How does one antibody fit a surface that is acidic in one place and basic right beside it? This site on a copper ion binding protein from Clostridiaceae poses that problem: a cluster of aspartates lies next to a helix bearing a histidine and two arginines.

Target: MKKMIVIEGMSCNHCTGRVERALSELDGVVVESVSVDKKNAVIKLEKEIDESVIRQTVDDAGYDVMEIREI

Starting antibody Fv: VH: QVELVQSGAEVKKPGESLKISCKGSGYTFTDSWIGWVRQAPGKGLEWMGIIRVKNGTIRYSPSFQGQVTISADKSISTAYLQWSSLKASDTAMYYCATAGGTPHYFAYWGQGTLVTVSS VL: DIALTQPASVSGSPGQSITISCTGTSSDIGPLYYVSWYQQHPGKAPKLMIEDDDERPSGVSNRFSGSKSGNTASLTISGLQAEDEADYYCSSFIFRLARLVFGGGTKLTVL

This is the structural model for those sequences.
Amino acid sequence: MKKMIVIEGMSCNHCTGRVERALSELDGVVVESVSVDKKNAVIKLEKEIDESVIRQTVDDAGYDVMEIREI
Amino acid sequence: QVELVQSGAEVKKPGESLKISCKGSGYTFTDSWIGWVRQAPGKGLEWMGIIRVKNGTIRYSPSFQGQVTISADKSISTAYLQWSSLKASDTAMYYCATAGGTPHYFAYWGQGTLVTVSS
Amino acid sequence: DIALTQPASVSGSPGQSITISCTGTSSDIGPLYYVSWYQQHPGKAPKLMIEDDDERPSGVSNRFSGSKSGNTASLTISGLQAEDEADYYCSSFIFRLARLVFGGGTKLTVL
């Protein structure tokens, strides 16, 4: 299952690395991409995870989740 | 220019309460994370915790969880660190610090507030 | 147990280069990410010298450089000057724990 995370506040190349690193710490999450230009991250879930955990993880990294949708 | 101005030095007795402040200017305070760092006399820097001003999210170091309260007042661009009951071991310099929108490092530091707790 | 280990002190002569290390010591830390370095003179607030492993903020001399490999980061000061005598702290954000950690600090003496 893949999800797209729409993220505000990413403005630099280090921002994508911070988001990628943060999401990669979640068990069962594979980060496929993080894009400043598209304002999103795409993740592959290898197990079910509560969306609230994804939101908190991105918030803790210093960014805002605007939407999470299945793709 | 970004500036953090902290409240003045405090001399207290064990058991007293205290709330110290950190006023930010020169940037959008509500978009920031404000961290608190302790430095006991002659000792190193200790991260105490951090607040994301826009949504009130707070993270504490385990060493300080339940020992202090971190808060902010958006309307006056001020963050706070608060004790309900001071101990002599709380004697230290306390800094507030920020990098603006990231919790990952501290680019701007307040001048420090010296807190002395003694009988 | 989360710790960043630094040597307690280092020393050098004017004009020389010195390096201060910063090592993560447990599996809970893993590789270090986006290390920052702070200089603190006596009685002063810390000053950010390096962010994101190797980037200098505006106003920081190019004599200061940072590097990182795995769980060890290094701050190198070239052309050592008397005013470089200070305490130096590394720091890293531990993503698994959403916490920032400082190293124990290194006193640099310029002889």

Every structure and outcome here is computed, and none is measured. Numbering is sequential along each chain. Antibody residues are marked heavy or light, and all others are the target's. Each variant is made from, and compared with, the incumbent, the best design so far.

Q: Heavy T57 in CDR-H2 only grazes Q56, D59 and D60, and heavy T102 in CDR-H3 just reaches R18. What do heavy T57L and heavy T102Q do together?

A: Predicted affinity is far lower, and the starting design stays. Without a reliable pose, contacts cannot explain the drop, and neither mutation can be blamed alone.

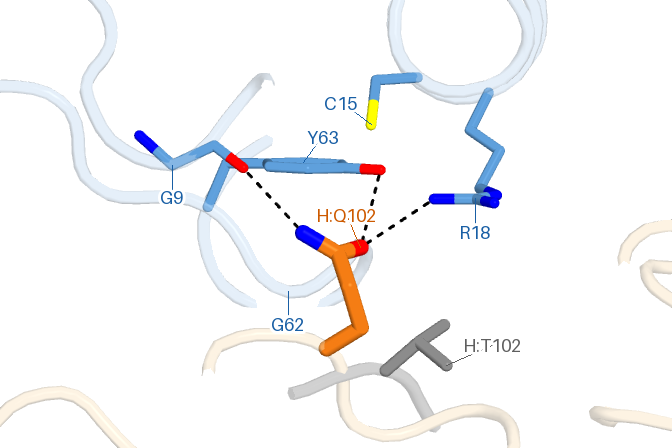
Heavy T102Q near target R18, G62 and Y63, with the old side chain gray, the new one orange and target residues blue. The close-ups each come from a single predicted structure, whose polar contacts are dashed; the description keeps to bonds found in a majority of the models.

Q: Light A98 in CDR-L3 rests against D60. How does light A98F fare?

A: It ranks lower and is set aside. With no dependable pose, we can only suspect that a ring fits poorly where a methyl group sits.

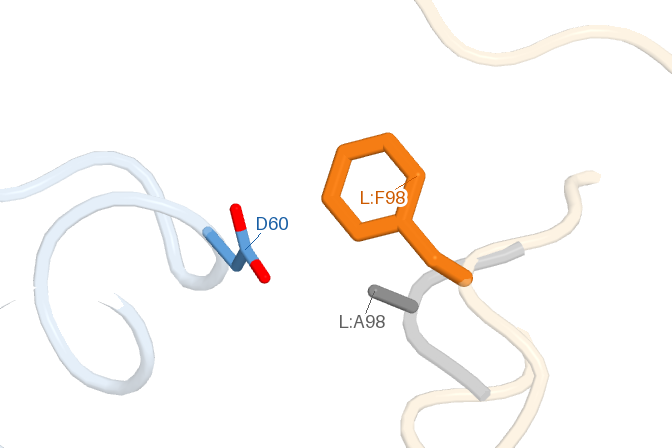
Light A98F beside target D60.

Q: Heavy K54 in CDR-H2 forms a salt bridge with D64, while light F95 in CDR-L3 lies against R18, R21 and A22. What follows from heavy K54S with light F95Y?

A: Computed binding is about level, so the incumbent remains. The serine has no lasting target contact, and the tyrosine keeps the phenylalanine's partners. The mutations may both be neutral, or they may cancel.

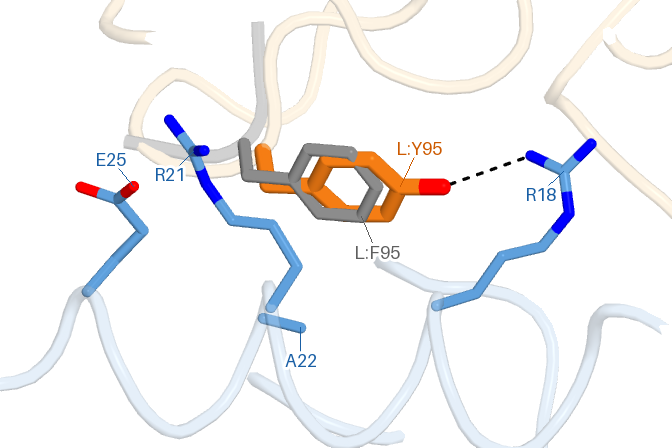
Light F95Y with target R18, R21, A22 and E25.

Q: Heavy G101 in CDR-H3 brushes G62. What does heavy G101A do?

A: The ranking is essentially unchanged, and glycine stays. Alanine also just brushes G62, so its methyl group seems to add little.

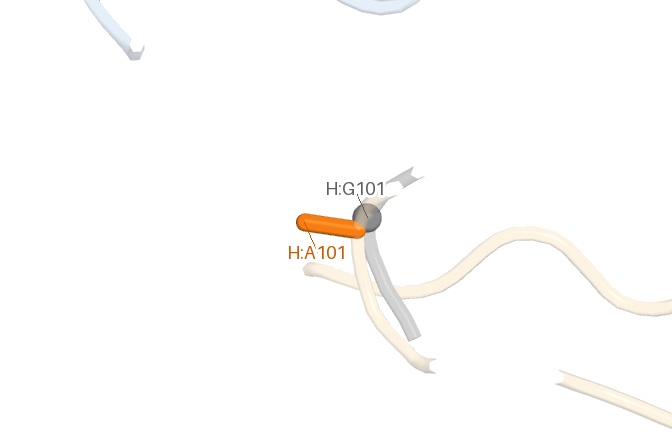
Heavy G101A, with no target residue near enough to draw.

Q: What about light F95Y alone, changing the ring that meets R18, R21 and A22?

A: Predicted affinity is higher, and this becomes the incumbent. The ring keeps its neighbours. The light P31 backbone now hydrogen-bonds to R21, light L32 meets E20 and heavy P103 meets G62, though some packing against G17 and H14 is lost. A hydroxylated ring plausibly suits this charged helix, and losing the heavy K54 salt bridge probably offsets that gain in the earlier pairing.

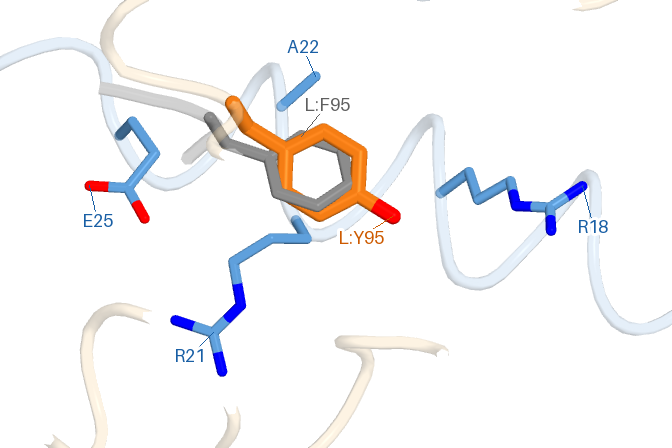
Light F95Y beside target R18, R21, A22 and E25.

Q: Light Y34 in CDR-L1 contacts H14 and R18, and light Y95 covers R18, R21 and A22. How do light Y34D and light Y95F fare?

A: Computed binding goes down, and neither is kept. The aspartate finds no stable partner, and the phenylalanine retains only R18. Undoing the tyrosine gain at light 95 may account for the decline.

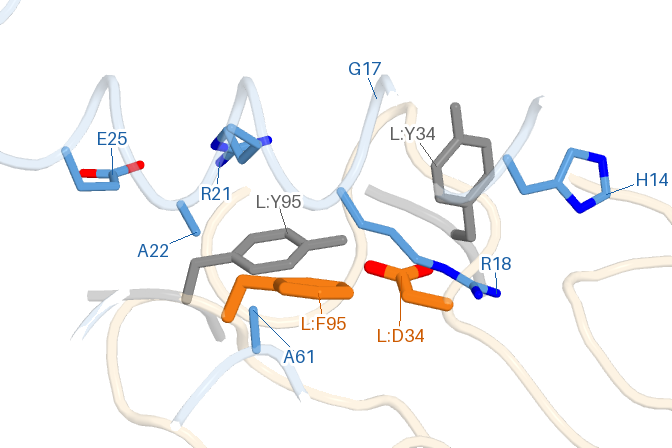
Light Y95F and light Y34D around target H14, R18, R21 and A22.

Q: Heavy G101 skims G62, and light Y34 lies against H14 and R18. What happens with heavy G101R and light Y34D?

A: The pair ranks higher and is carried forward. This time light D34 forms a salt bridge with R21, and heavy T102 hydrogen-bonds to R18, while heavy R101 still only skims G62. Charge matching may help when light Y95 is in place, though the credit cannot be divided between the mutations.

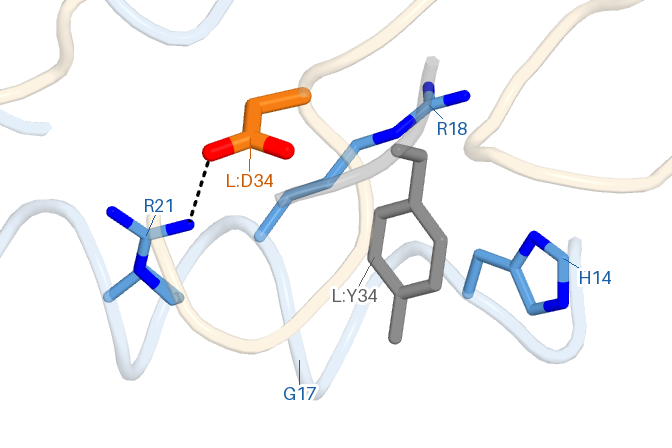
Light Y34D near target H14, G17, R18 and R21.

Q: Heavy T57 now hydrogen-bonds to D59. What is the effect of heavy T57R?

A: It is expected to enhance affinity and joins the incumbent. The arginine lies along Q56 and D59 and forms salt bridges with D59 and D60. Engaging both neighbouring acids instead of one is the likely advantage.

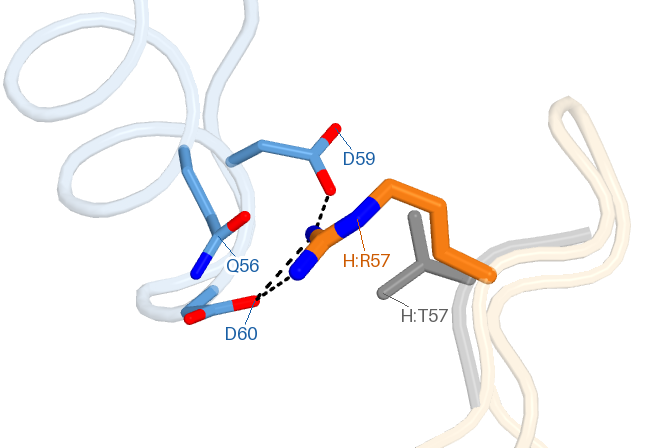
Heavy T57R with target Q56, D59 and D60.

Q: Heavy R57 pairs with D59 and D60, and light Y95 spans R18, R21 and A22. What do heavy R57Y and light Y95Q bring?

A: By the model, this variant is far less likely to bind, and it is dropped. Heavy Y57 merely rests on D60, light Q95 keeps only A22, and heavy N55 loses its hydrogen bond to D59. Both halves of the interface probably suffer.

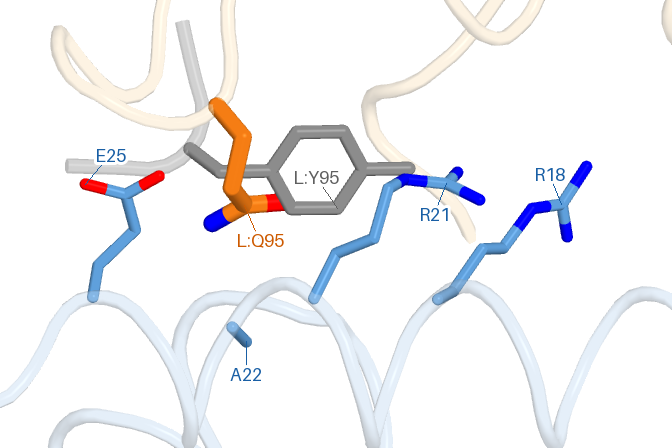
Light Y95Q near target R18, R21, A22 and E25.

Q: How does heavy R57N alone compare with the arginine and its salt bridges to D59 and D60?

A: It ranks about the same, and arginine stays. Asparagine hydrogen-bonds to both aspartates, suggesting that engaging the pair matters more than charge itself.

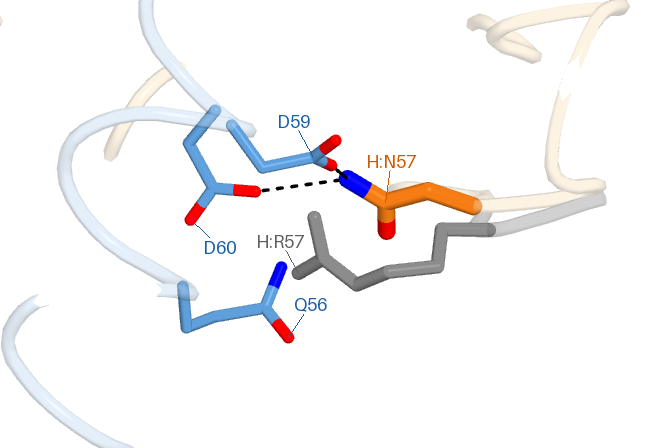
Heavy R57N beside target Q56, D59 and D60.

Q: Light Y33 in CDR-L1 currently leans on H14 and G17. What does light Y33T do?

A: It is expected to reduce affinity and is not kept. Threonine makes no persistent contact, presumably being too short, and new packing of light L32 against R21 and E25 does not compensate.

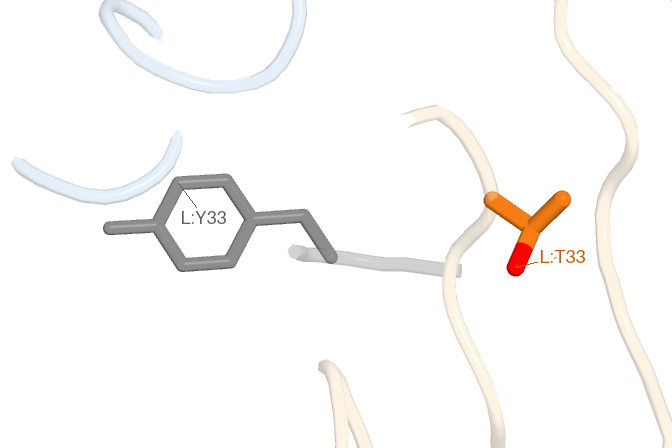
Light Y33T, with the old binder laid onto the new pose and no target residue near enough to draw.

Q: Heavy W33 in CDR-H1 covers D59, D60 and G62, while light F93 in CDR-L3 grazes D60. What about heavy W33N with light F93Y?

A: Computed binding goes up, giving a new incumbent. Both new side chains hardly reach the target. However, heavy K54 now packs against D64, and heavy R59 presses on D60 and hydrogen-bonds to its backbone. Removing the bulky indole may let these basic residues settle closer, but the effects of the two mutations cannot be separated.

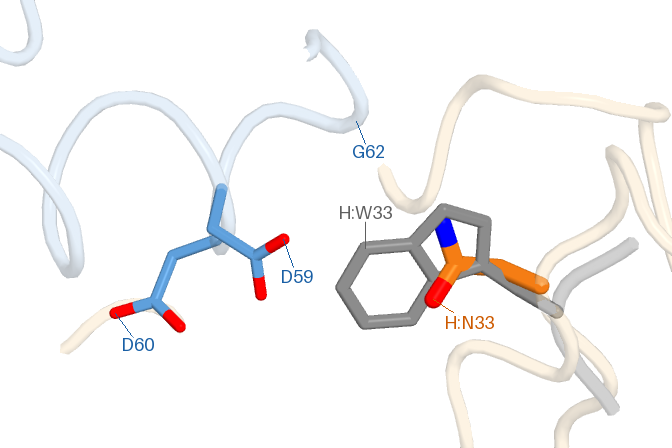
Heavy W33N near target D59, D60 and G62.

Q: Light Y33 now rests on R21, and light D34 only brushes R18 and R21. How do light Y33H and light D34Y fare?

A: They rank far lower, and the incumbent holds. The histidine keeps R21 and the tyrosine regains H14 and R18, but heavy R59 loses its packing and backbone hydrogen bond at D60. Removing a negative charge near the target's arginines may hurt, though local contacts do not explain so large a fall.

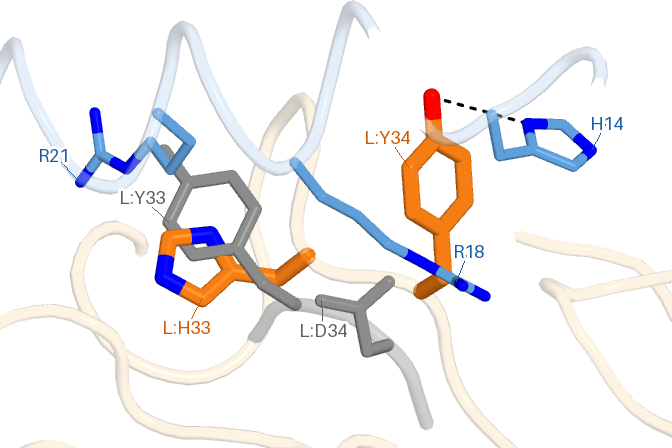
Light D34Y and light Y33H with target H14, R18 and R21.

Q: Heavy P103 in CDR-H3 sits on A61, and light A98 on D60. What follows from heavy P103V and light A98Y?

A: Predicted affinity is much lower, so both are discarded. Valine keeps A61, and tyrosine contacts D60 and hydrogen-bonds to target T57, but heavy K54 and heavy R59 lose packing. The ring's bulk or the loss of proline's rigidity may shift the fit.

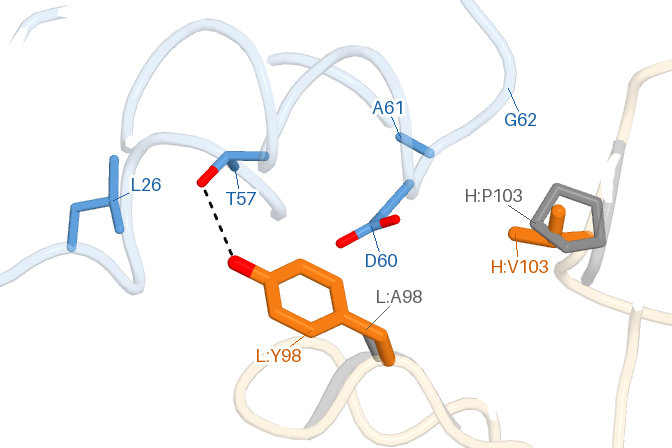
Heavy P103V and light A98Y near target T57, D60 and A61.

Q: Light D52 in CDR-L2 touches H14 and forms a salt bridge with R18, while heavy P103 contacts A61. What do light D52L and heavy P103V do?

A: Computed binding goes down sharply, and the incumbent stays. Leucine keeps H14 but loses the salt bridge. Valine keeps A61, while heavy R52 lets go of G62. The lost charge pair is a plausible cause, but so is the valine, shared with the previous variant.

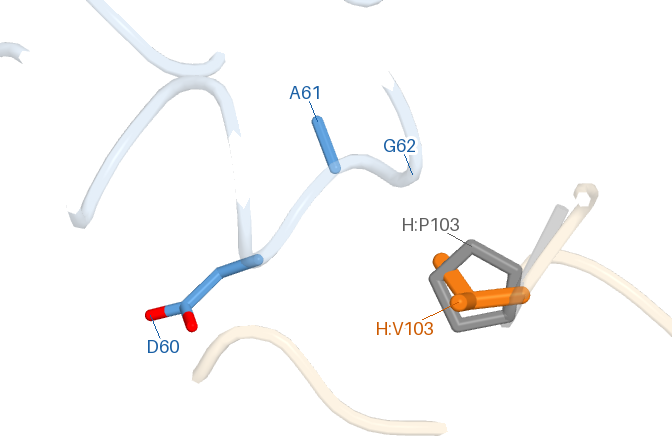
Heavy P103V beside target D60, A61 and G62.

The best design overall carries heavy W33N, T57R and G101R with light Y34D, F93Y and F95Y. It ranks far higher than the start, and its interface is predicted with confidence.

Final design: VH: QVELVQSGAEVKKPGESLKISCKGSGYTFTDSNIGWVRQAPGKGLEWMGIIRVKNGRIRYSPSFQGQVTISADKSISTAYLQWSSLKASDTAMYYCATAGRTPHYFAYWGQGTLVTVSS VL: DIALTQPASVSGSPGQSITISCTGTSSDIGPLYDVSWYQQHPGKAPKLMIEDDDERPSGVSNRFSGSKSGNTASLTISGLQAEDEADYYCSSYIYRLARLVFGGGTKLTVL

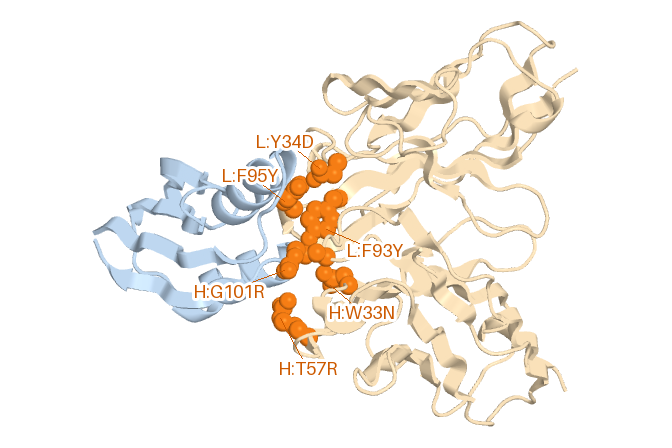
The final complex, with the target pale blue, the binder pale orange and side chains that differ from the start as orange spheres.

At the acidic patch of D59, D60 and D64, the predictions favor basic residues and hydrogen-bond donors: heavy R52, K54, N55, R57 and R59, joined in the final model by heavy R101, which reaches D64. Heavy 57 does about equally well with arginine or asparagine. Along the basic helix, the predictions favor tyrosines at light 33 and 95 against the target's arginines, with acidic light D34, D52 and E55 nearby. Between the patches, heavy P103 and heavy H104 cover A61, and small light A98 meets D60.

The predictions argue against an aromatic ring at light 98 or threonine at light 33. Less certainly, because the mutations come in pairs, they also discourage replacing heavy P103 or trading a polar partner of a charged target residue for a hydrophobic one.